# Fitting a nanobody to a bacterial GIY-YIG domain-containing protein

This site on a bacterial GIY-YIG domain-containing protein poses a mixed chemical problem. Charged side chains sit beside aromatic rings on a helix, while a neighboring strand carries both greasy and basic groups. A binder must cover the nonpolar surface without stranding polar groups away from water.

Target sequence: MAHVVYILQCADKTLYVGCTSNLERRIFQHNHAKAGAHYTKIRRPVVLKHSETFRTFKKARAREAEIKRWSRKKKLKLIDQHAYRKS

Starting nanobody: EVQLLESGGGEVQPGGSLRLSCAASGFTVSSNWMSWYRQAPGKQREWVSVITTGGETAYAESVKGRFTISRDNAKNTLYLQMSSLRAEDTAVYYCAKLKNPLRPGGGYEPEYWGQGTLVTVKP

A model of the two together, with the target as the first chain:
Amino acid sequence: MAHVVYILQCADKTLYVGCTSNLERRIFQHNHAKAGAHYTKIRRPVVLKHSETFRTFKKARAREAEIKRWSRKKKLKLIDQHAYRKS
Amino acid sequence: EVQLLESGGGEVQPGGSLRLSCAASGFTVSSNWMSWYRQAPGKQREWVSVITTGGETAYAESVKGRFTISRDNAKNTLYLQMSSLRAEDTAVYYCAKLKNPLRPGGGYEPEYWGQGTLVTVKP
């Protein structure tokens, strides 16, 4: 069972970091759910920019917390590095 | 190559109904997030509805309860059933294939667009 840490870019270009066991459904929820993350709800649409998969919830939550503490610049660097490596 | 061909637009009276079709080729509709957008004269293109690979659907508040997105996997075709139409629904309607939601840029970034089909709701 997989746990995914992800970064979304909102309509105002700000970044949101989260964790989920189903990335497709979570992106759908961020864009459409009535209850949930206020931050993305008022900044829709939101688009996936980065994801990382972990085997345990504990590791995913730790990584999520780590990325959340980063500056915008550092988050963008991670997004750009991942896109480059996927070439 | 990917193509999206919309049809079903036309003139209709207020309160009327239309069904838009979007015939797809070069990819499988049911394996992608598919969406309808619309653009009224003088306005920016706006999102109307989406259907995910898992069949979850969502709608803009302005059309919720009146429009239904669906697909026919055998015909590789996306539909928008519109009912209780109002003058404000007048627009060119576009079918869109969205980027893979599990890749960077995925979910709500359109990758391919159709040509559009005009829906006019008379005053």
């Amino acid at each position: 069972m997989a746990h995914v840490v992800y970064i979304l870019q909102c309509a105002d270009k700000t970044l949101y970091v989260g964790c989920t066991s189903n990335l497709e459904r979570r992106i759908f929820q961020h864009n459409h759910a009535k209850a949930g993350a206020h931050y993305t709800k008022i900044r829709r649409p939101v688009v996936l920019k980065h994801s990382e998969t972990f085997r345990t919830f504990k590791k995913a939550r730790a990584r999520e917390a780590e990325i959340k503490r980063w500056s915008r610049k550092k988050k963008l660097k991670l997004i750009d590095q991942h896109a480059y490596r996927k070439s | 190559e990917v193509q999206l061909l919309e049809s079903g637009g036309g003139e209709v009276q207020p309160g009327g109904s239309l069904r838009l079709s979007c015939a797809a080729s070069g990819f499988t509709v049911s394996s992608n997030w598919m969406s309808w957008y619309r653009q009224a004269p003088g306005k920016q293109r706006e999102w109307v509805s989406v259907i995910t690979t898992g069949g979850e659907t969502a709608y803009a508040e302005s059309v919720k309860g009146r429009f239904t997105i669906s697909r026919d996997n055998a015909k590789n075709t996306l539909y928008l059933q519109m009912s209780s139409l109002r003058a404000e629904d007048t627009a060119v309607y576009y079918c869109a294939k969205l980027k893979n939601p599990l890749r960077p840029g995925g979910g709500y970034e359109p990758e391919y667009w159709g040509q559009g089909t005009l829906v006019t709701v008379k005053p």

Every structure and effect on binding here comes from computation, not experiment. Numbering runs sequentially along each chain, not by an antibody scheme, and residues belong to the nanobody unless labelled as the target's. Each design edits the incumbent, the best design so far.

## Threonine 52 to lysine, arginine 103 to aspartate

Problem: Do these edits sacrifice predicted binding strength?

Solution: Yes, a great deal of predicted strength is sacrificed. Thr52 in CDR2 rests against target Phe28, while Arg103 in CDR3 only grazes target Leu48. The variant has no reliable pose, so neither edit can be singled out. The start remains the incumbent.

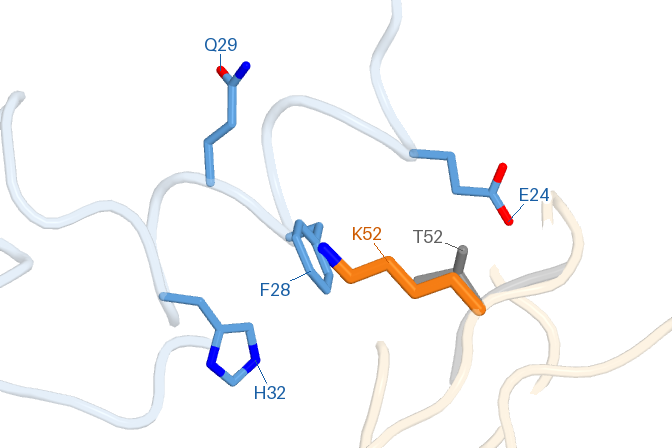
Threonine 52 (gray) to lysine (orange), overlaid on the earlier pose, with target Glu24, Phe28, Gln29 and His32 in blue. The close-ups each come from a single predicted structure, whose polar contacts are dashed; some don't hold up in repeat predictions, and the text doesn't count them.

## Threonine 57 to isoleucine, glycine 106 to proline

Problem: Would you keep this variant or drop it?

Solution: Keep it; predicted binding improves. Ile57 only brushes target Phe28, and Pro106 target Val47 and Lys49. Elsewhere, the Thr53 backbone gains a hydrogen bond to target Glu24, and Pro104 meets target Leu48. Proline may help by stiffening CDR3. Both edits carry forward.

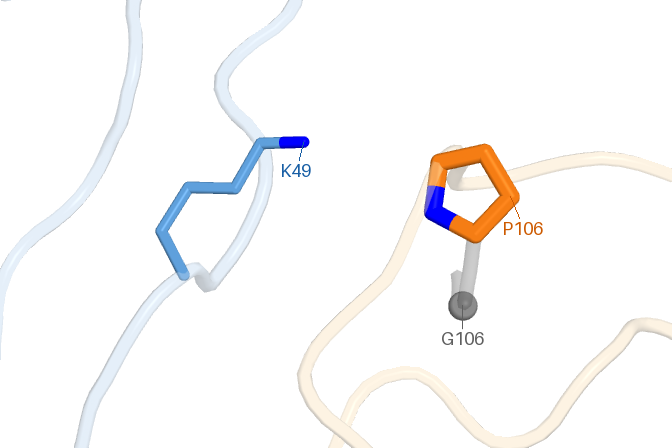
Glycine 106 to proline near target Lys49, with the old binder overlaid on the new pose.

## Proline 101 to methionine, tyrosine 108 to serine

Problem: Can you tell if these CDR3 edits compromise modelled binding?

Solution: Yes, modelled binding is severely compromised, so the incumbent stays. Tyr108 lies against target Asn31 and His32, hydrogen-bonding to the latter; little Ser108 merely skims target Val47. Position 101 makes only glancing contacts either way, suggesting that the lost ring matters more.

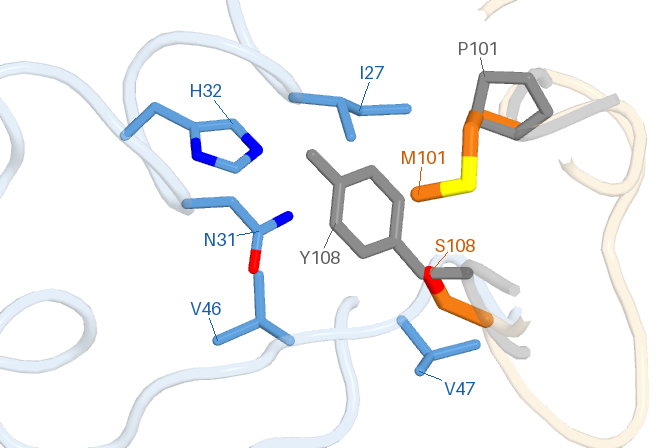
Tyrosine 108 to serine and proline 101 to methionine, with target Ile27, Asn31, His32 and Val47.

## Threonine 52 to serine, proline 101 to asparagine

Problem: If made, would this variant be expected to lose grip?

Solution: Yes, its predicted grip loosens greatly, and it is dropped. Serine removes a methyl group beside target Phe28, and asparagine removes a backbone restraint near target Ile27 and Leu48. Without a dependable pose, the cause stays open.

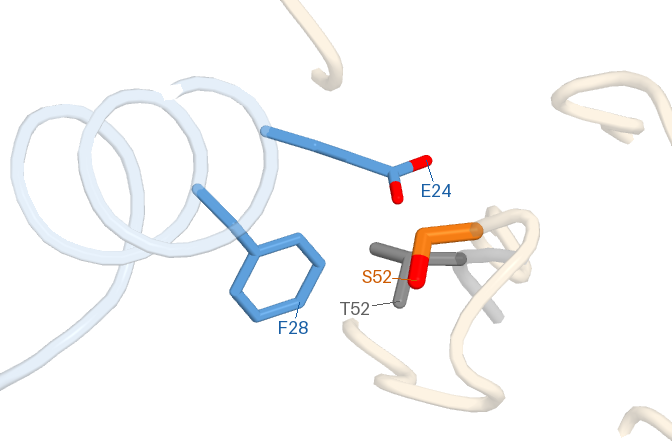
Threonine 52 to serine, with target Glu24 and Phe28.

## Tryptophan 33 to leucine, isoleucine 57 to threonine

Problem: Does this pair sacrifice computed binding strength?

Solution: Yes, computed strength falls steeply, and the incumbent stands. Trp33 in CDR1 covers target Glu24, Ile27 and Phe28 and hydrogen-bonds to that glutamate. Leucine is smaller and has no side-chain donor, a plausible cause. However, position 57 also reverts, and no trustworthy pose emerges.

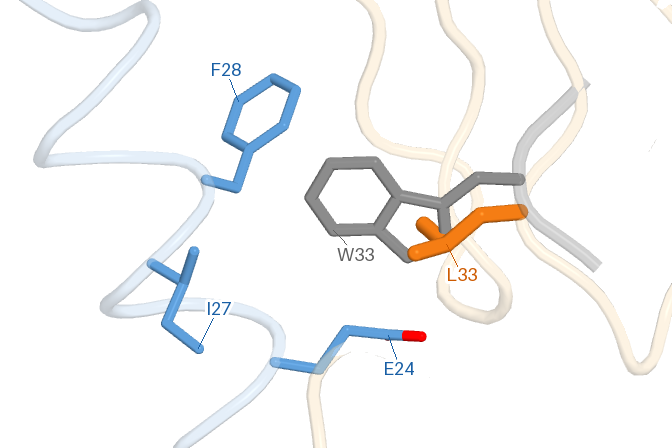
Tryptophan 33 to leucine, with target Glu24, Ile27 and Phe28.

## Glutamate 56 to serine, proline 104 to aspartate

Problem: Would you keep this design or drop it?

Solution: Drop it; predicted binding suffers badly. Ser56 retains target Phe28 but loses target Arg25. Asp104 gives up proline's packing against target Leu48 and Lys49, perhaps because a carboxylate prefers water. The pose shifts, breaking backbone hydrogen bonds from Thr53 to target Glu24 and Gly105 to target Leu48.

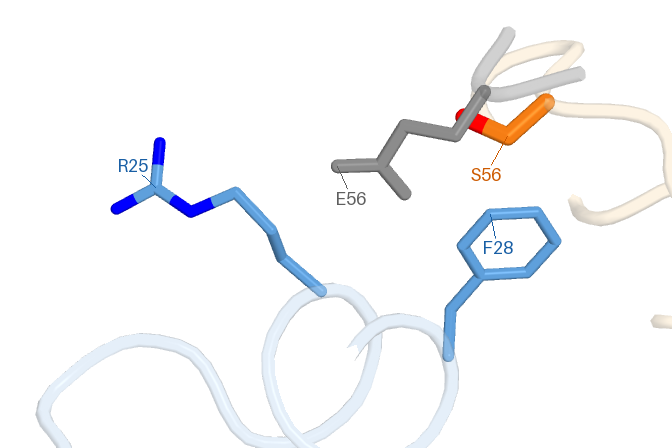
Glutamate 56 to serine, with target Arg25 and Phe28.

## Threonine 52 to asparagine, tyrosine 108 to arginine

Problem: Tell me, does this pair compromise predicted binding?

Solution: Yes, predicted binding is compromised, and neither edit stays. Asn52 still meets target Phe28, although Gly54 loses its backbone bond to target Glu24. Arg108 keeps the hydrogen bond to target His32 but no longer packs against it, hinting that the bond alone cannot replace an aromatic ring.

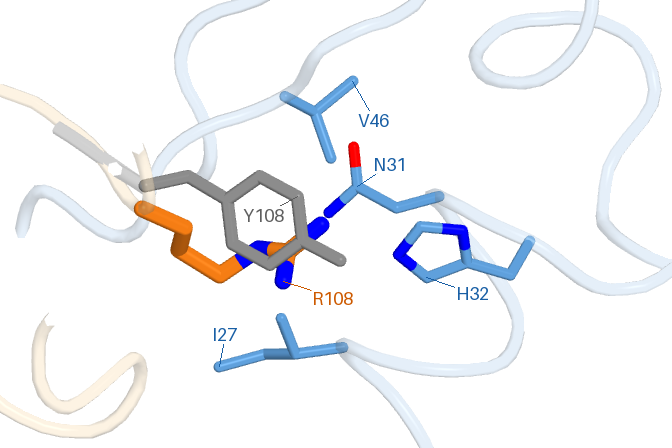
Tyrosine 108 to arginine, with target Ile27, Asn31, His32 and Val46.

## Valine 50 to isoleucine, glycine 54 to serine

Problem: Would this CDR2 variant be expected to lose grip on the target?

Solution: No, its predicted grip tightens. Ile50 keeps contact with target His32 while adding a carbon. Ser54 hydrogen-bonds to target Glu24 through its side chain, where glycine uses backbone, and Tyr108 now reaches target Pro45. Either edit could be responsible; both join the incumbent.

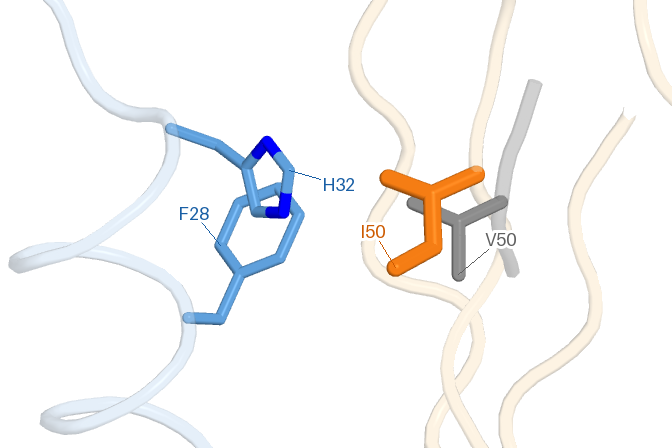
Valine 50 to isoleucine, with target Phe28 and His32.

## Alanine 58 to glycine, leucine 102 to methionine

Problem: Do these edits sacrifice modelled binding strength?

Solution: Yes, modelled strength is sacrificed, so both are discarded. Ala58 nestles against target Phe28 and His32, whereas glycine hardly reaches the former. Met102 preserves leucine's contacts with target Leu23 and Glu24, making the missing alanine methyl the likelier cause.

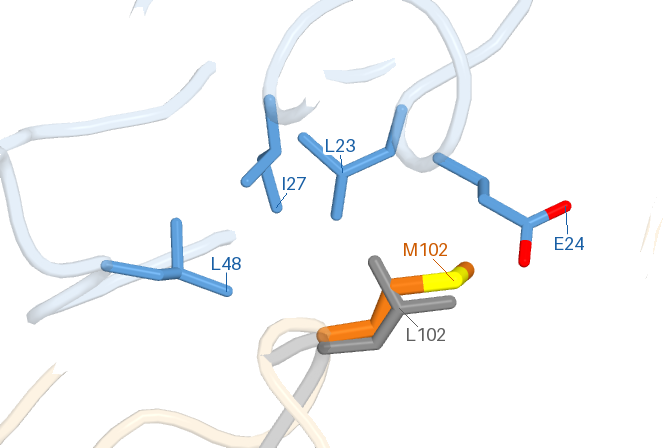
Leucine 102 to methionine, with target Leu23, Glu24, Ile27 and Leu48.

## Arginine 103 to asparagine, tyrosine 108 to leucine

Problem: Should this CDR3 variant be kept or dropped?

Solution: Drop it; predicted binding suffers. Position 103 remains peripheral. Leu108 holds target Asn31 but loses target His32 and Pro45, while Thr53 and Pro104 also lose contacts. Hydrophobic bulk seems a poor substitute for tyrosine's ring and hydroxyl.

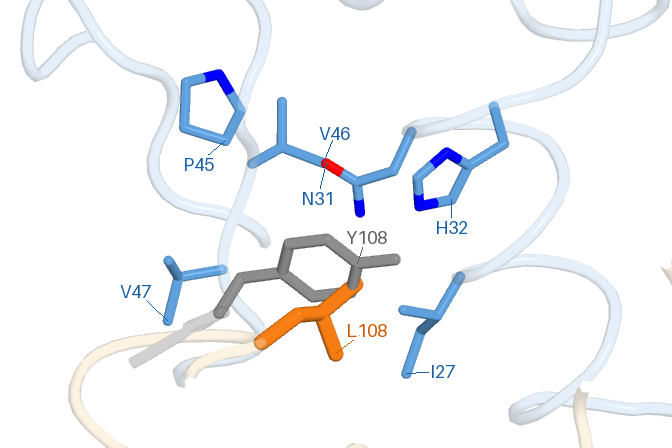
Tyrosine 108 to leucine, with target Asn31, His32, Pro45 and Val47.

## Glutamate 56 to glutamine, glycine 107 to alanine

Problem: Can you tell if these edits compromise computed binding?

Solution: Yes, computed binding is heavily compromised, and the incumbent stays. Neutral Gln56 touches target Arg25 but cannot reproduce glutamate's salt bridge. Ala107, like glycine, only grazes target Val47, yet Pro104 loses target Leu48 and His50. Lost charge and altered loop shape may both contribute.

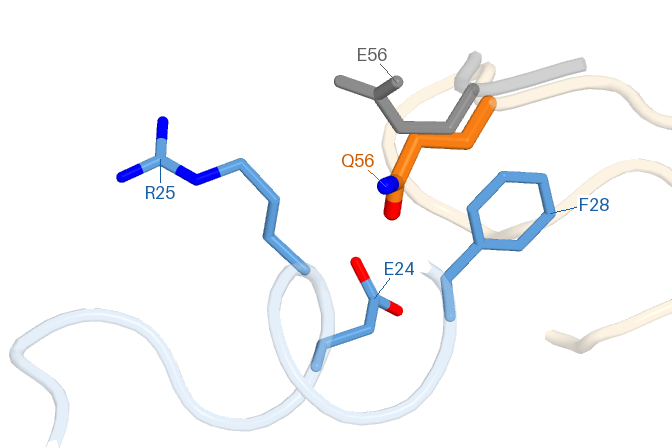
Glutamate 56 to glutamine, with target Glu24, Arg25 and Phe28.

## Threonine 53 to asparagine, arginine 103 to glutamate

Problem: If made, would this design be expected to lose grip?

Solution: Yes, its predicted grip loosens, so it is set aside. Thr53 bonds to target Glu24 through both side chain and backbone; Asn53 keeps only the side-chain bond, which may explain the loss. Despite its complementary charge, Glu103 forms no salt bridge with target Lys86.

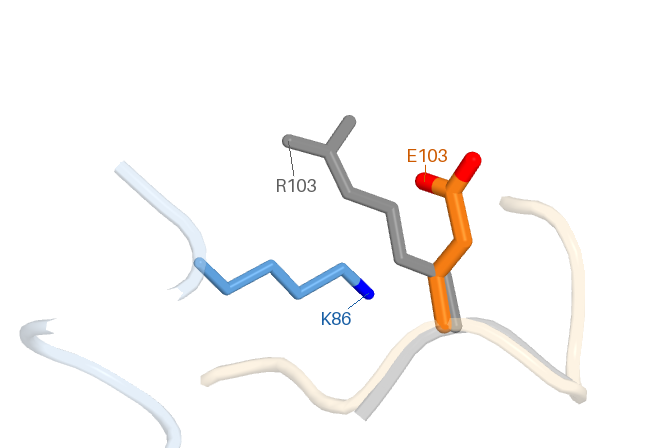
Arginine 103 to glutamate, with target Lys86.

## Threonine 52 to glutamate, serine 54 to tyrosine

Problem: Do these CDR2 edits sacrifice predicted strength?

Solution: Yes, predicted strength declines, leaving the incumbent in place. Glu52 still meets target Phe28 but brings negative charge near target Glu24, probably repelling it. Tyr54 trades serine's hydrogen bond to that same residue for packing, and the Thr53 backbone bond disappears too.

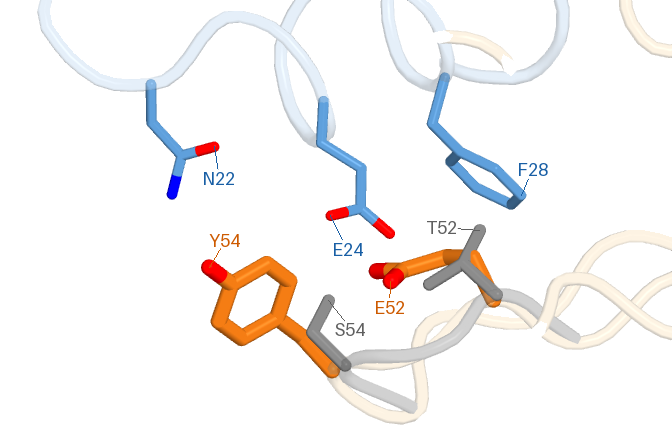
Threonine 52 to glutamate and serine 54 to tyrosine, with target Asn22, Glu24 and Phe28.

## Glutamate 56 to tryptophan, glycine 105 to tryptophan

Problem: Would you keep these two tryptophans or drop them?

Solution: Drop them; predicted binding suffers greatly. Glu56 pairs with target Arg25, and Gly105 bonds backbone to backbone with target Leu48. Tryptophan removes the first residue's charge and may crowd the second contact, but no convincing pose is available to check.

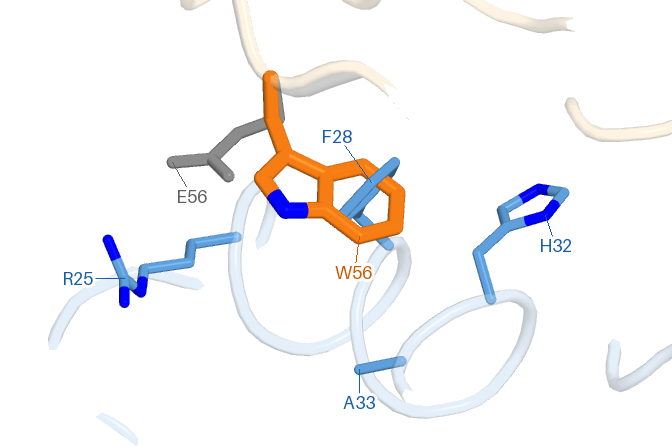
Glutamate 56 to tryptophan, overlaid on the earlier pose, with target Arg25, Phe28, His32 and Ala33.

## Threonine 53 to histidine, proline 104 to isoleucine

Problem: Tell me, do these edits compromise modelled binding?

Solution: Yes, modelled binding is sharply compromised, and both are rejected. Thr53 bonds to target Glu24, while Pro104 lies along target Leu48, Lys49 and His50. Larger side chains may fit poorly, though the variant cannot be placed with confidence.

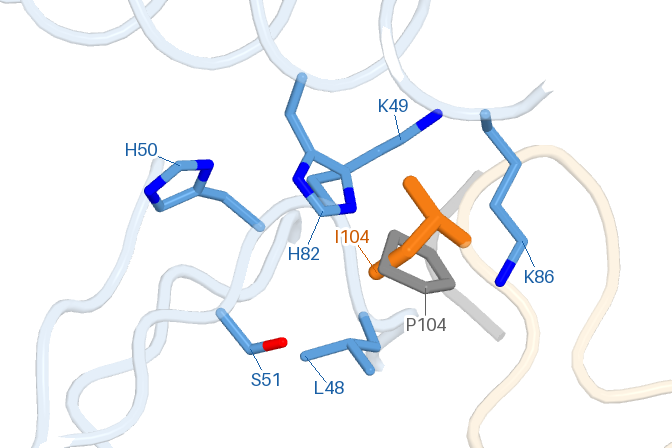
Proline 104 to isoleucine, with target Leu48, Lys49 and His50.

## Proline 104 to asparagine, glycine 105 to phenylalanine

Problem: Would this CDR3 variant be expected to lose grip?

Solution: Yes, its predicted grip loosens drastically, and the incumbent remains. Phe105 reaches target Leu48, Lys49, His82 and Lys86 but forfeits the backbone bond to the strand. Asn104 makes no lasting contact, and the Glu56 salt bridge breaks. The new packing apparently cannot repay those losses.

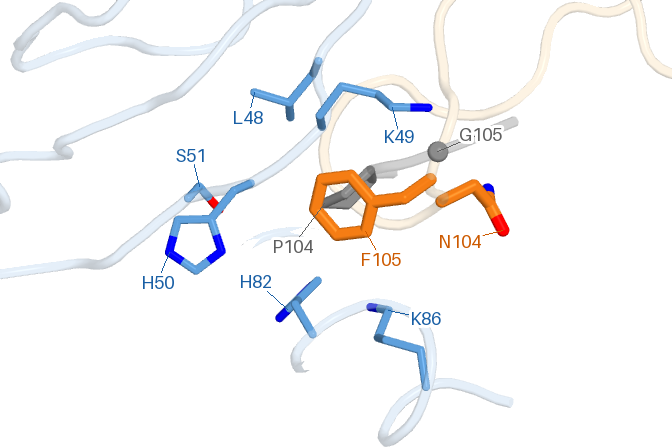
Glycine 105 to phenylalanine and proline 104 to asparagine, with target Leu48, Lys49, His82 and Lys86.

## Glycine 105 to tyrosine, tyrosine 108 to valine

Problem: Does this pair sacrifice computed binding strength?

Solution: Yes, computed strength drops, and neither edit is kept. Tyr105 only skims the strand, losing the backbone bond to target Leu48. Val108 contacts target Pro45 and Val47 but misses target Asn31 and His32, presumably being too short to span strand and helix.

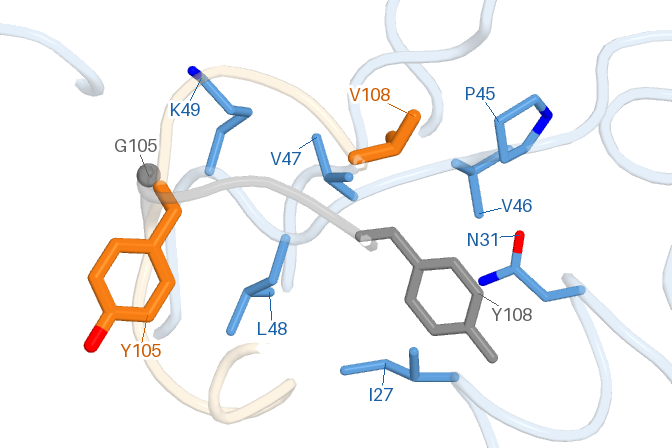
Tyrosine 108 to valine and glycine 105 to tyrosine, with target Asn31, Pro45, Val47 and Leu48.

## Threonine 53 to serine, lysine 99 to leucine

Problem: Would you keep this variant or drop it?

Solution: Keep it; predicted binding improves, and both edits carry forward. Ser53 retains a hydroxyl and both hydrogen bonds to target Glu24. Position 99 in CDR3 has no stable target contact either way, and Pro104 loses target His50. The contacts do not explain the gain.

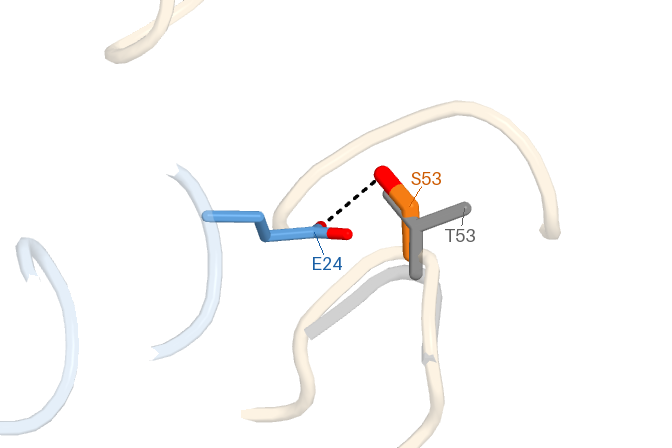
Threonine 53 to serine, with target Glu24.

## What this target wants

The best design combines Ile50, Ser53, Ser54, Ile57, Leu99 and Pro106. It is predicted to bind far better than the start, with a confidently modelled interface.

Final sequence: EVQLLESGGGEVQPGGSLRLSCAASGFTVSSNWMSWYRQAPGKQREWVSIITSSGEIAYAESVKGRFTISRDNAKNTLYLQMSSLRAEDTAVYYCAKLLNPLRPGPGYEPEYWGQGTLVTVKP

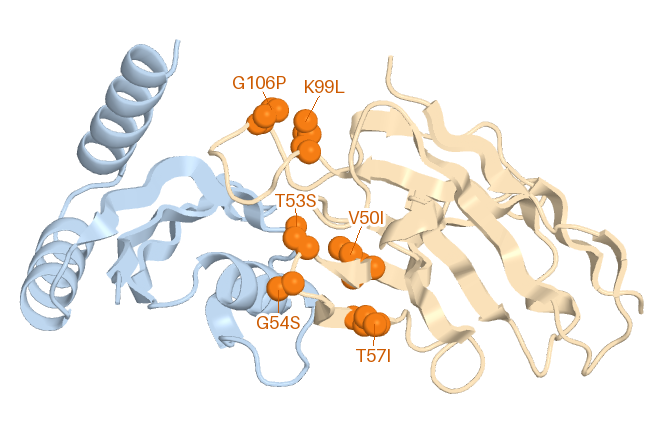
The final complex, with the target pale blue, the binder pale orange and side chains changed from the start as orange spheres.

The predictions favor surrounding target Glu24 with hydrogen-bond donors: Trp33 and small hydroxyl-bearing residues at 53 and 54. Target Phe28 and His32 suit close packing from Trp33, framework Trp47 and compact Ile50, Thr52 and Ala58. Designs retaining Glu56 fare best, although its salt bridge to target Arg25 is absent from the final model.

In CDR3, the predictions favor nonpolar Leu102 against target Leu23, Pro104 and Gly105 along the strand, and Tyr108 offering both ring and hydroxyl to target His32. Because edits come in pairs, individual preferences remain inferences. On that footing, the models advise against charge at 52, bulk at 53, 54 or 105, trimming Ala58, and replacing Trp33, Pro104 or Tyr108.